Designing a minibinder against an Fe2OG dioxygenase domain-containing protein

The starting design is a helical minibinder of 65 residues, and modelling cannot say with confidence how it sits on its target. That target is an Fe2OG dioxygenase domain-containing protein from Pseudomonadota, possibly represented here by a single domain.

Target sequence: MQAEVSTNHSNPEGLSLTPEFISTDEEQKLINLVDSSDWLGDLRRRVQHYGWKYDYRSRSIQPSSYLGPLPEWADNLASRLVDHGLVSEKPDQVIVNEYIEGQGISKHVDCPGCFRGTIVTISLNETWSMIFRRRNEKYEMLLPRRSAACMNGSSRYDWTHEIPQRKTEGKQLRGRRISLTFRKVDIS

Starting design: SKLEKEVEIDERVDKKWDELYDEDGKISEERLNELLALIEELEGIDGEFYKNLREDLIEEYNKYR

Modelled complex:
Amino acid sequence: MQAEVSTNHSNPEGLSLTPEFISTDEEQKLINLVDSSDWLGDLRRRVQHYGWKYDYRSRSIQPSSYLGPLPEWADNLASRLVDHGLVSEKPDQVIVNEYIEGQGISKHVDCPGCFRGTIVTISLNETWSMIFRRRNEKYEMLLPRRSAACMNGSSRYDWTHEIPQRKTEGKQLRGRRISLTFRKVDIS
Amino acid sequence: SKLEKEVEIDERVDKKWDELYDEDGKISEERLNELLALIEELEGIDGEFYKNLREDLIEEYNKYR
Repeated sequence: MQAEVSTNHSNPEGLSLTPEFISTDEEQKLINLVDSSDWLGDLRRRVQHYGWKYDYRSRSIQPSSYLGPLPEWADNLASRLVDHGLVSEKPDQVIVNEYIEGQGISKHVDCPGCFRGTIVTISLNETWSMIFRRRNEKYEMLLPRRSAACMNGSSRYDWTHEIPQRKTEGKQLRGRRISLTFRKVDIS
Repeated sequence: SKLEKEVEIDERVDKKWDELYDEDGKISEERLNELLALIEELEGIDGEFYKNLREDLIEEYNKYR
């Protein structure tokens, strides 16, 4: 495991982690489902969009970006997020990201005008670190495989988050990570 | 071992990269020499990972020209 950051840091408010949110069998089924679907290769990393297409370049979403209802697997997970009290409103947008060696995502805040409430990312296959930053504060946490990480309040709106471009995770080479990120679109 | 060397290189590079940023998430003018030194160090390291990282750091440097 890679050590904690040495700089001043505090736990971001509204950040929580639910380990083993999905089972080992469910993890494998989800990996198979997403791998049987079409990946978009417009970014360095591969992505799939469900519900609403998110423009990673402009980090925005438009009313014309609607793609229809979530597929059954995503709809079931979105309902489970509500049933487990992780979100107050059922997500209607899912982004599937693939991360392989050399990939990450630059620090950002998810569009405040595009999405409301809690944002949830479910990690599949591999455990990778995510870094949260605000002013002189830095917080690094592992996102274990099969976990759901929730960003609400300050962690959602005040802290940036990123996945650093690292070759290793702790004392091991990074393997392939798949994430399922659930959001509630708010274009009012 | 080979893996231990890979981990050591990755940890060194990651630390140097992270230390470039100030509290506002920007690279101060005084740290630009450190950024250039890291860019040069990465040129000598084989592999697509470090090539891509080097390209990203060059883009970052160009924001301060």

All structures here, and all judgments that a substitution strengthens, weakens or preserves binding, are computed rather than measured. Each variant is built on the running best, initially the starting design, and compared with it.

Does D18N confer improved recognition of the target? No, predicted recognition worsens. The substitution removes a negative charge from the binder's first helix with little change in size. Neither design can be placed reliably on the target, so contacts cannot explain the result.

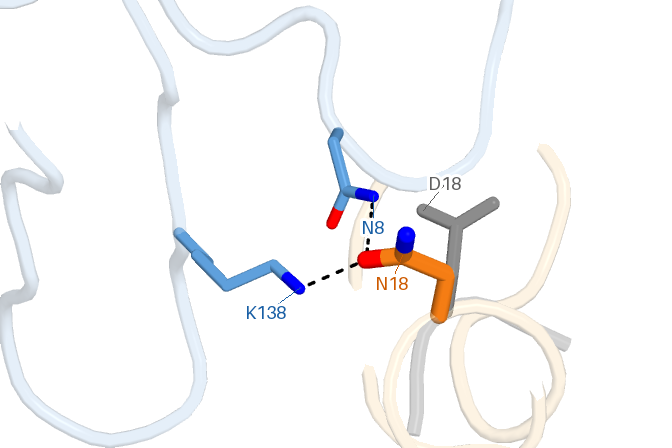
D18N near target N8 and K138, with the old binder laid onto the new pose; old side chains are gray, new ones orange and target residues blue. The close-ups each come from a single predicted structure, whose polar contacts are dashed; the discussion ignores those that don't recur across predictions.

If E23D and D24Q are introduced together, what happens to binding? Predicted binding increases greatly, and this variant becomes the running best. Both substitutions lie in the binder loop after the first helix, and the design now has a credible pose. D23 hydrogen-bonds to target N136, while Q24 only grazes target R135. The shorter acid may suit the asparagine's amide, but neither substitution can take the credit alone.

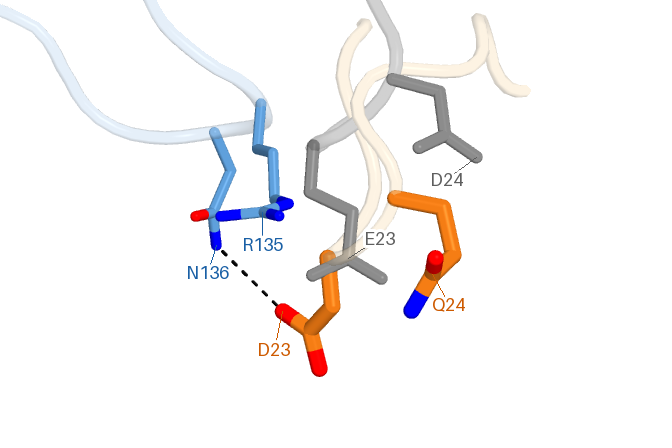
E23D and D24Q with target R135 and N136.

Does combining D18G with L53F damage binding? It does; modelled binding suffers. Binder D18 forms salt bridges with the target's strand residues R133 and K138, whereas glycine keeps only a faint contact with R133. In the binder's third helix, F53 rests against target Q165 as leucine does. Other contacts disappear too, including binder D23's hydrogen bond to target N136. The missing charge pairs are a plausible cause, though the substitutions' effects cannot be separated.

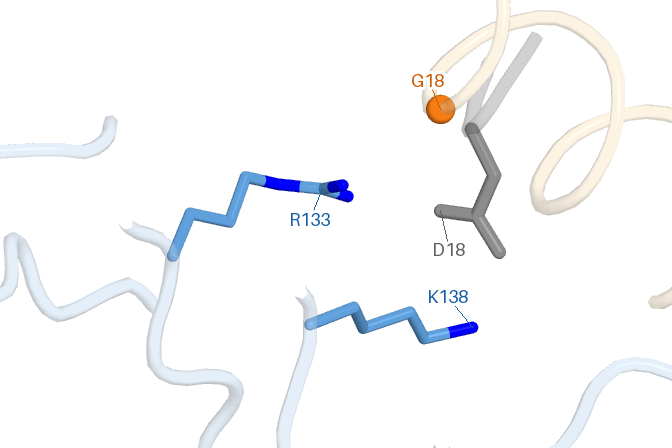
D18G with target R133 and K138.

What is the verdict on F49M? It is predicted to be strongly detrimental. F49, in the binder's third helix, nestles against target loop residues G102, Q165, R166 and K167. Methionine instead meets target R44, and the binder sits differently. A broad, rigid ring probably holds this arrangement in a way that a flexible chain cannot.

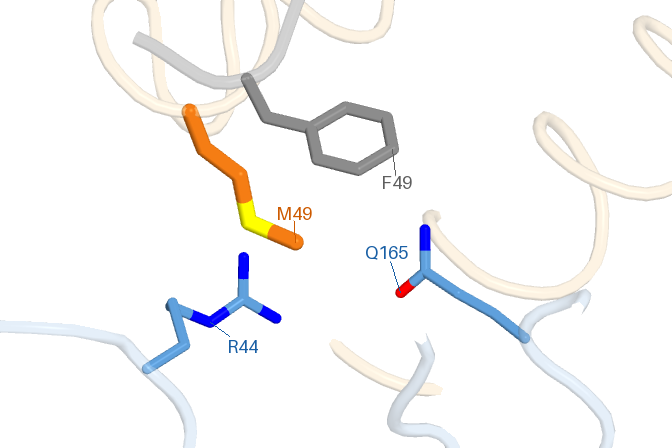
F49M with target R44 and Q165, the old binder laid onto the new pose.

Would the Y21R variant be preferred over the running best? No, the running best is expected to bind far better. Y21, in the binder's loop, lies against target K107, R133 and N136, and with arginine there no dependable pose emerges. An aromatic ring can lie along the hydrocarbon stems of lysine and arginine, whereas another positive charge may be repelled.

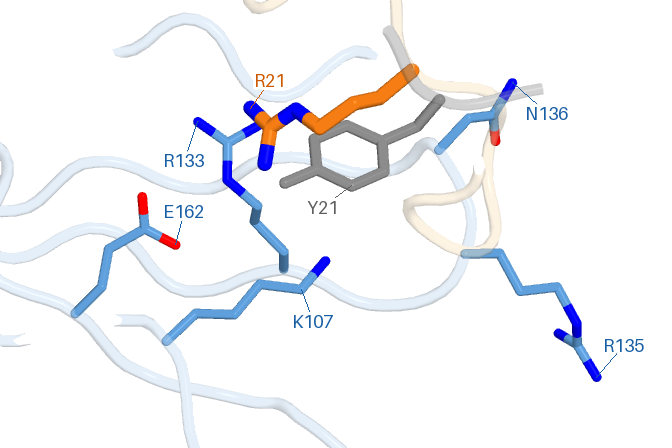
Y21R laid onto the earlier design's pose, among target K107, R133, R135, N136 and E162.

Do D23R and G25W leave affinity intact? No, predicted affinity drops sharply. In the running best, binder loop residue D23 hydrogen-bonds to target N136, and G25 brushes target R135 and N136. The variant has no settled placement. A positive charge near R135 could be responsible, as could a bulky ring replacing a flexible glycine.

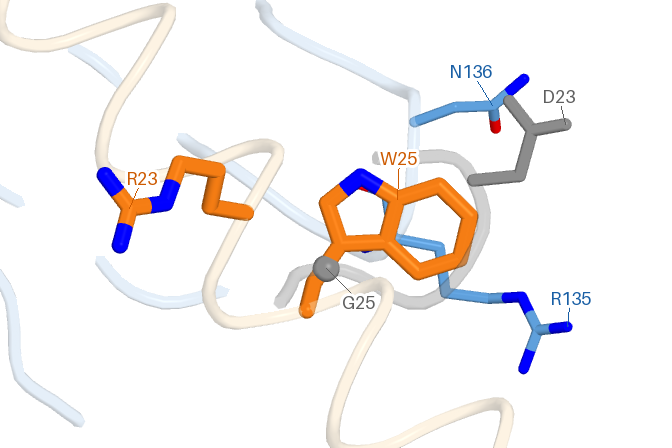
D23R and G25W with target R135 and N136.

Does L3G improve recognition of the target? No, computed recognition becomes much worse. L3, early in the binder's first helix, fits against target loop residues K171, Q172 and L173. Glycine makes no lasting contact, and binder D23 also loses its hydrogen bond to target N136. Leucine's nonpolar surface probably secures this end of the helix, which glycine may also loosen.

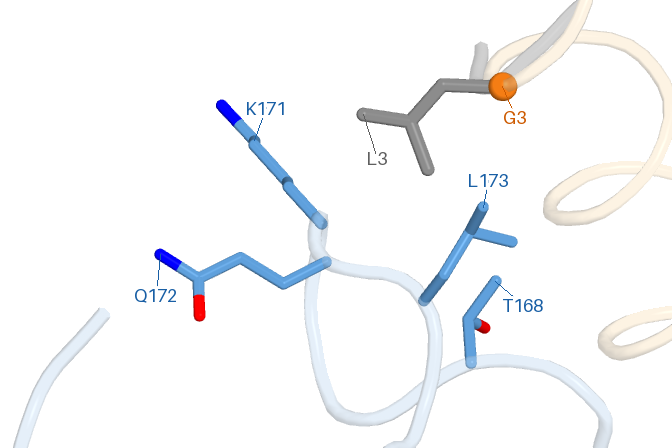
L3G with target T168, K171, Q172 and L173.

What happens to binding when Y21W and G25Q are introduced? Predicted binding stays about the same, and neither substitution is carried forward. In the binder's loop, W21 retains tyrosine's contacts with target K107 and R133 and exchanges N136 for E162. Q25 gives up glycine's light contacts.

Elsewhere, binder D23 trades its hydrogen bond to target N136 for a backbone-to-backbone one with target R135. Binder D10 and D22 gain packing against target K167 and N136 respectively, while binder E6 and D46 lose their salt bridges to K167. These changes may offset each other, and a large aromatic ring seems acceptable at position 21.

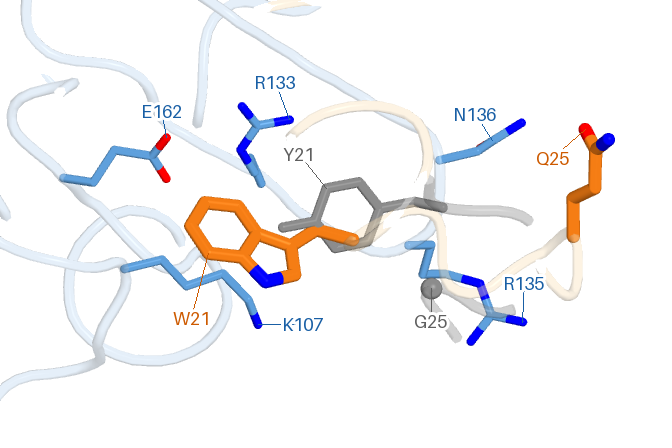
Y21W and G25Q with target K107, R133, R135, N136 and E162.

Do V7R and D56F together harm binding? They do; modelled binding suffers badly. V7, in the binder's first helix, sits against target T168, whereas arginine meets target G170. In the third helix, D56 makes a salt bridge with target R44 and a hydrogen bond to target Q165. Phenylalanine can make neither and lies against target K107 and T160.

The pose shifts. Binder W17 gains contact with target K107 and R133, but binder L3 leaves target K171 and Q172, and binder D14 approaches the like-charged target E162. Either substitution could drive this rearrangement.

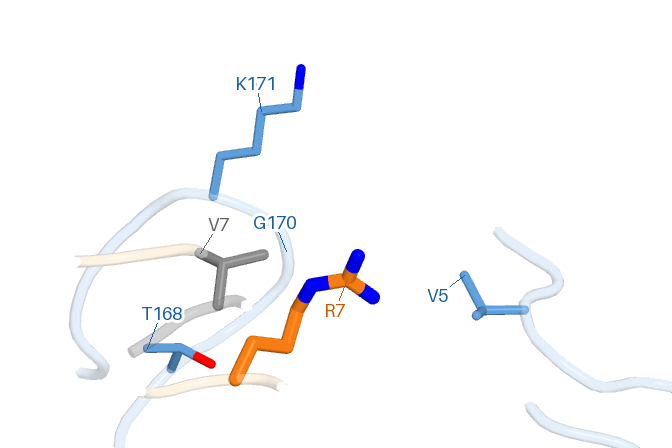
V7R with target V5, T168, G170 and K171.

What is the verdict on L3Y? The prediction is strongly unfavorable. With tyrosine replacing the leucine that meets target K171, Q172 and L173, the binder's placement becomes uncertain. Together with L3G, this suggests a need for a medium-sized nonpolar side chain, with glycine offering too little and tyrosine perhaps too much bulk.

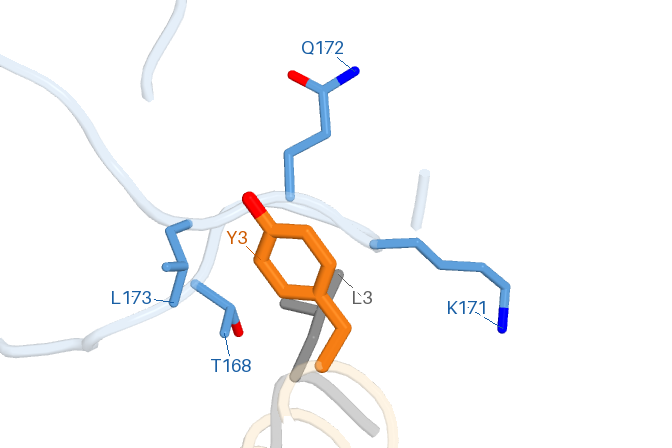
L3Y laid onto the earlier design's pose, beside target T168, K171, Q172 and L173.

Would a variant with D18Y and D22S be preferred for engaging the target? No, the running best is predicted to bind far better. Tyrosine cannot reproduce binder D18's salt bridges to target R133 and K138, and serine replaces a loop acid that only skims target R135 and N136. No reliable pose remains. Removing negative charge beside this basic patch may be the cause, although tyrosine's size could also matter.

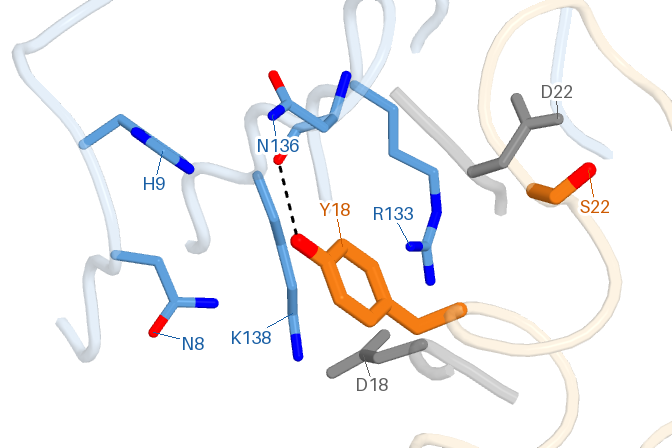
D18Y and D22S with target N8, H9, R133, N136 and K138.

Does D18E leave affinity intact? No, computed affinity falls steeply. Glutamate preserves the salt bridges with target R133 and K138, so its own contacts do not explain the loss. However, binder Y21 loses its packing against target R133, and binder D23 its hydrogen bond to target N136. The extra methylene may displace the neighboring binder loop, which would make reach important here as well as charge.

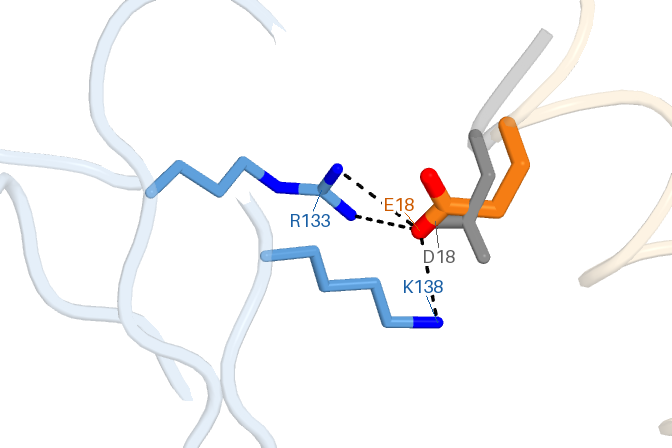
D18E with target R133 and K138.

Do L53A and E60P confer better recognition? No, predicted recognition worsens greatly. Both lie in the binder's third helix. Alanine hardly reaches target Q165, against which leucine rests. Proline loses glutamate's salt bridge and packing with target K107 and merely grazes target S106. Binder D23's hydrogen bond to target N136 also goes. Proline may distort the helix, but the smaller side chain at 53 could contribute too.

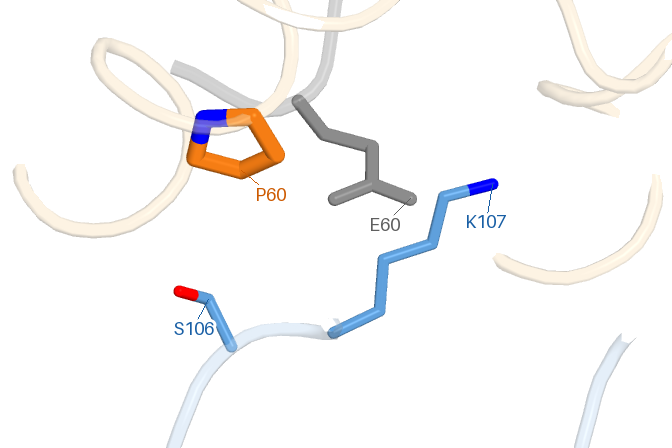
E60P with target S106 and K107.

If Q24A is introduced, what happens to binding? Predicted binding increases, and this variant, which retains E23D, becomes the running best. Glutamine and alanine at this binder loop position both make only glancing contact with target R135, and binder E6 loses its packing against target K167. The contacts therefore do not explain the gain. A smaller side chain may simply let the loop settle more easily.

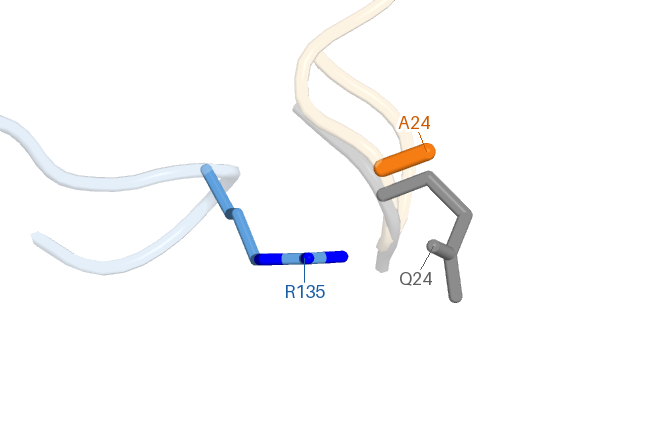
Q24A with target R135.

Does D56M damage binding to the target? It does; predicted binding suffers severely. Methionine cannot replace binder D56's salt bridge with target R44 or its hydrogen bond to target Q165. It lies against target K107 and H108 in a different pose. As a lone substitution, it supports what the variant containing D56F could only suggest: this acid probably helps position the third helix.

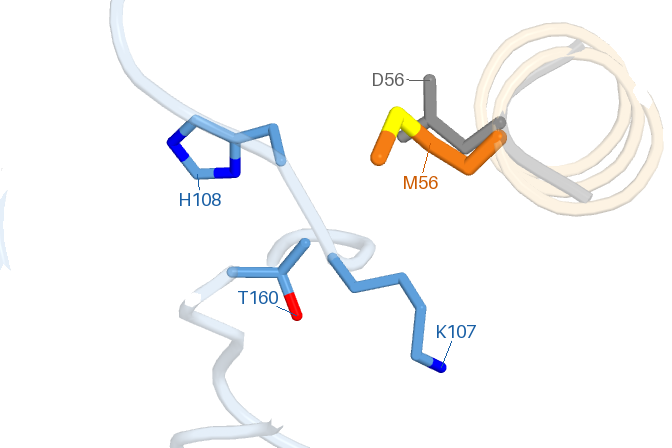
D56M with target K107, H108 and T160, the old binder laid onto the new pose.

What is the verdict on Y21H with D22N? The pair is computed to be detrimental. Binder H21 stays against target K107 and R133 and adds a hydrogen bond to K107, but lacks tyrosine's contact with target N136. Binder N22 still brushes N136 but no longer target R135. Binder D23 loses its hydrogen bond to N136, and binder E60 its salt bridge and packing with K107. These losses seem to outweigh the new bond, whichever substitution causes them.

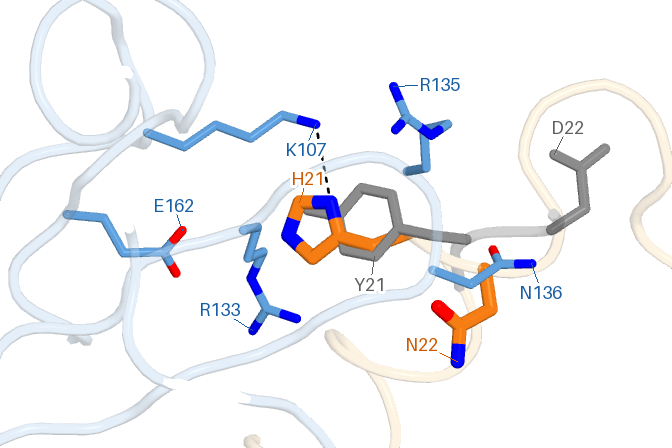
Y21H and D22N with target K107, R133, R135, N136 and E162.

Would the D23Q variant be preferred over the running best? No, the running best is expected to bind better. Binder D23 hydrogen-bonds to target N136, whereas glutamine finds no consistent partner. Binder E6 and D10 gain packing against target K167, but its salt bridges with binder E6 and D46 disappear. A short acid appears to suit this loop position, consistent with the poorer predictions for designs carrying glutamate or arginine there.

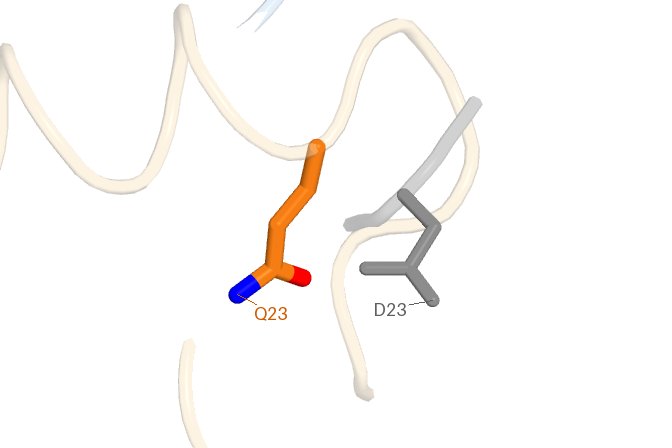
D23Q with the old binder laid onto the new pose and no target residue near enough to be drawn.

The best design overall carries E23D and D24A, the latter reached by way of glutamine. It is predicted to bind far better than the starting design, and its interface is modelled with confidence.

Final design: SKLEKEVEIDERVDKKWDELYDDAGKISEERLNELLALIEELEGIDGEFYKNLREDLIEEYNKYR

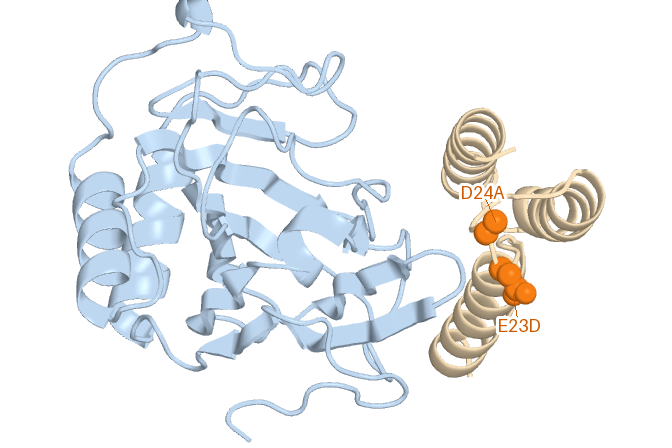
The whole final complex, with the target pale blue, the binder pale orange and the side chains that differ from the start as orange spheres.

The predictions favor a binder that meets this lysine- and arginine-rich surface with well-placed acids and closely fitting nonpolar groups. In the first helix, that means a medium-sized L3 against target K171 to L173 and a short acid, D18, pairing with target R133 and K138. Binder E6, V7, D10 and D14 line the target's R166 to T168 stretch, and binder loop residue D46 pairs with target K167, though none of these is tested alone.

In the loop after the first helix, the predictions favor a large aromatic at 21, aspartate at 23 for target N136, and a small alanine at 24. In the third helix, they favor the ring of F49 against target Q165 to K167 and the acid D56 for target R44 and Q165. Support for binder L53 against target Q165, and binder E60 against target K107, comes only from paired substitutions.

The predictions disfavor arginine in the binder loop facing the basic patch, glycine or tyrosine at 3, methionine at 49 and nonpolar replacements at 56, and probably proline in the third helix. At 18 they disfavor even glutamate, so an acid's length appears to matter along with its charge.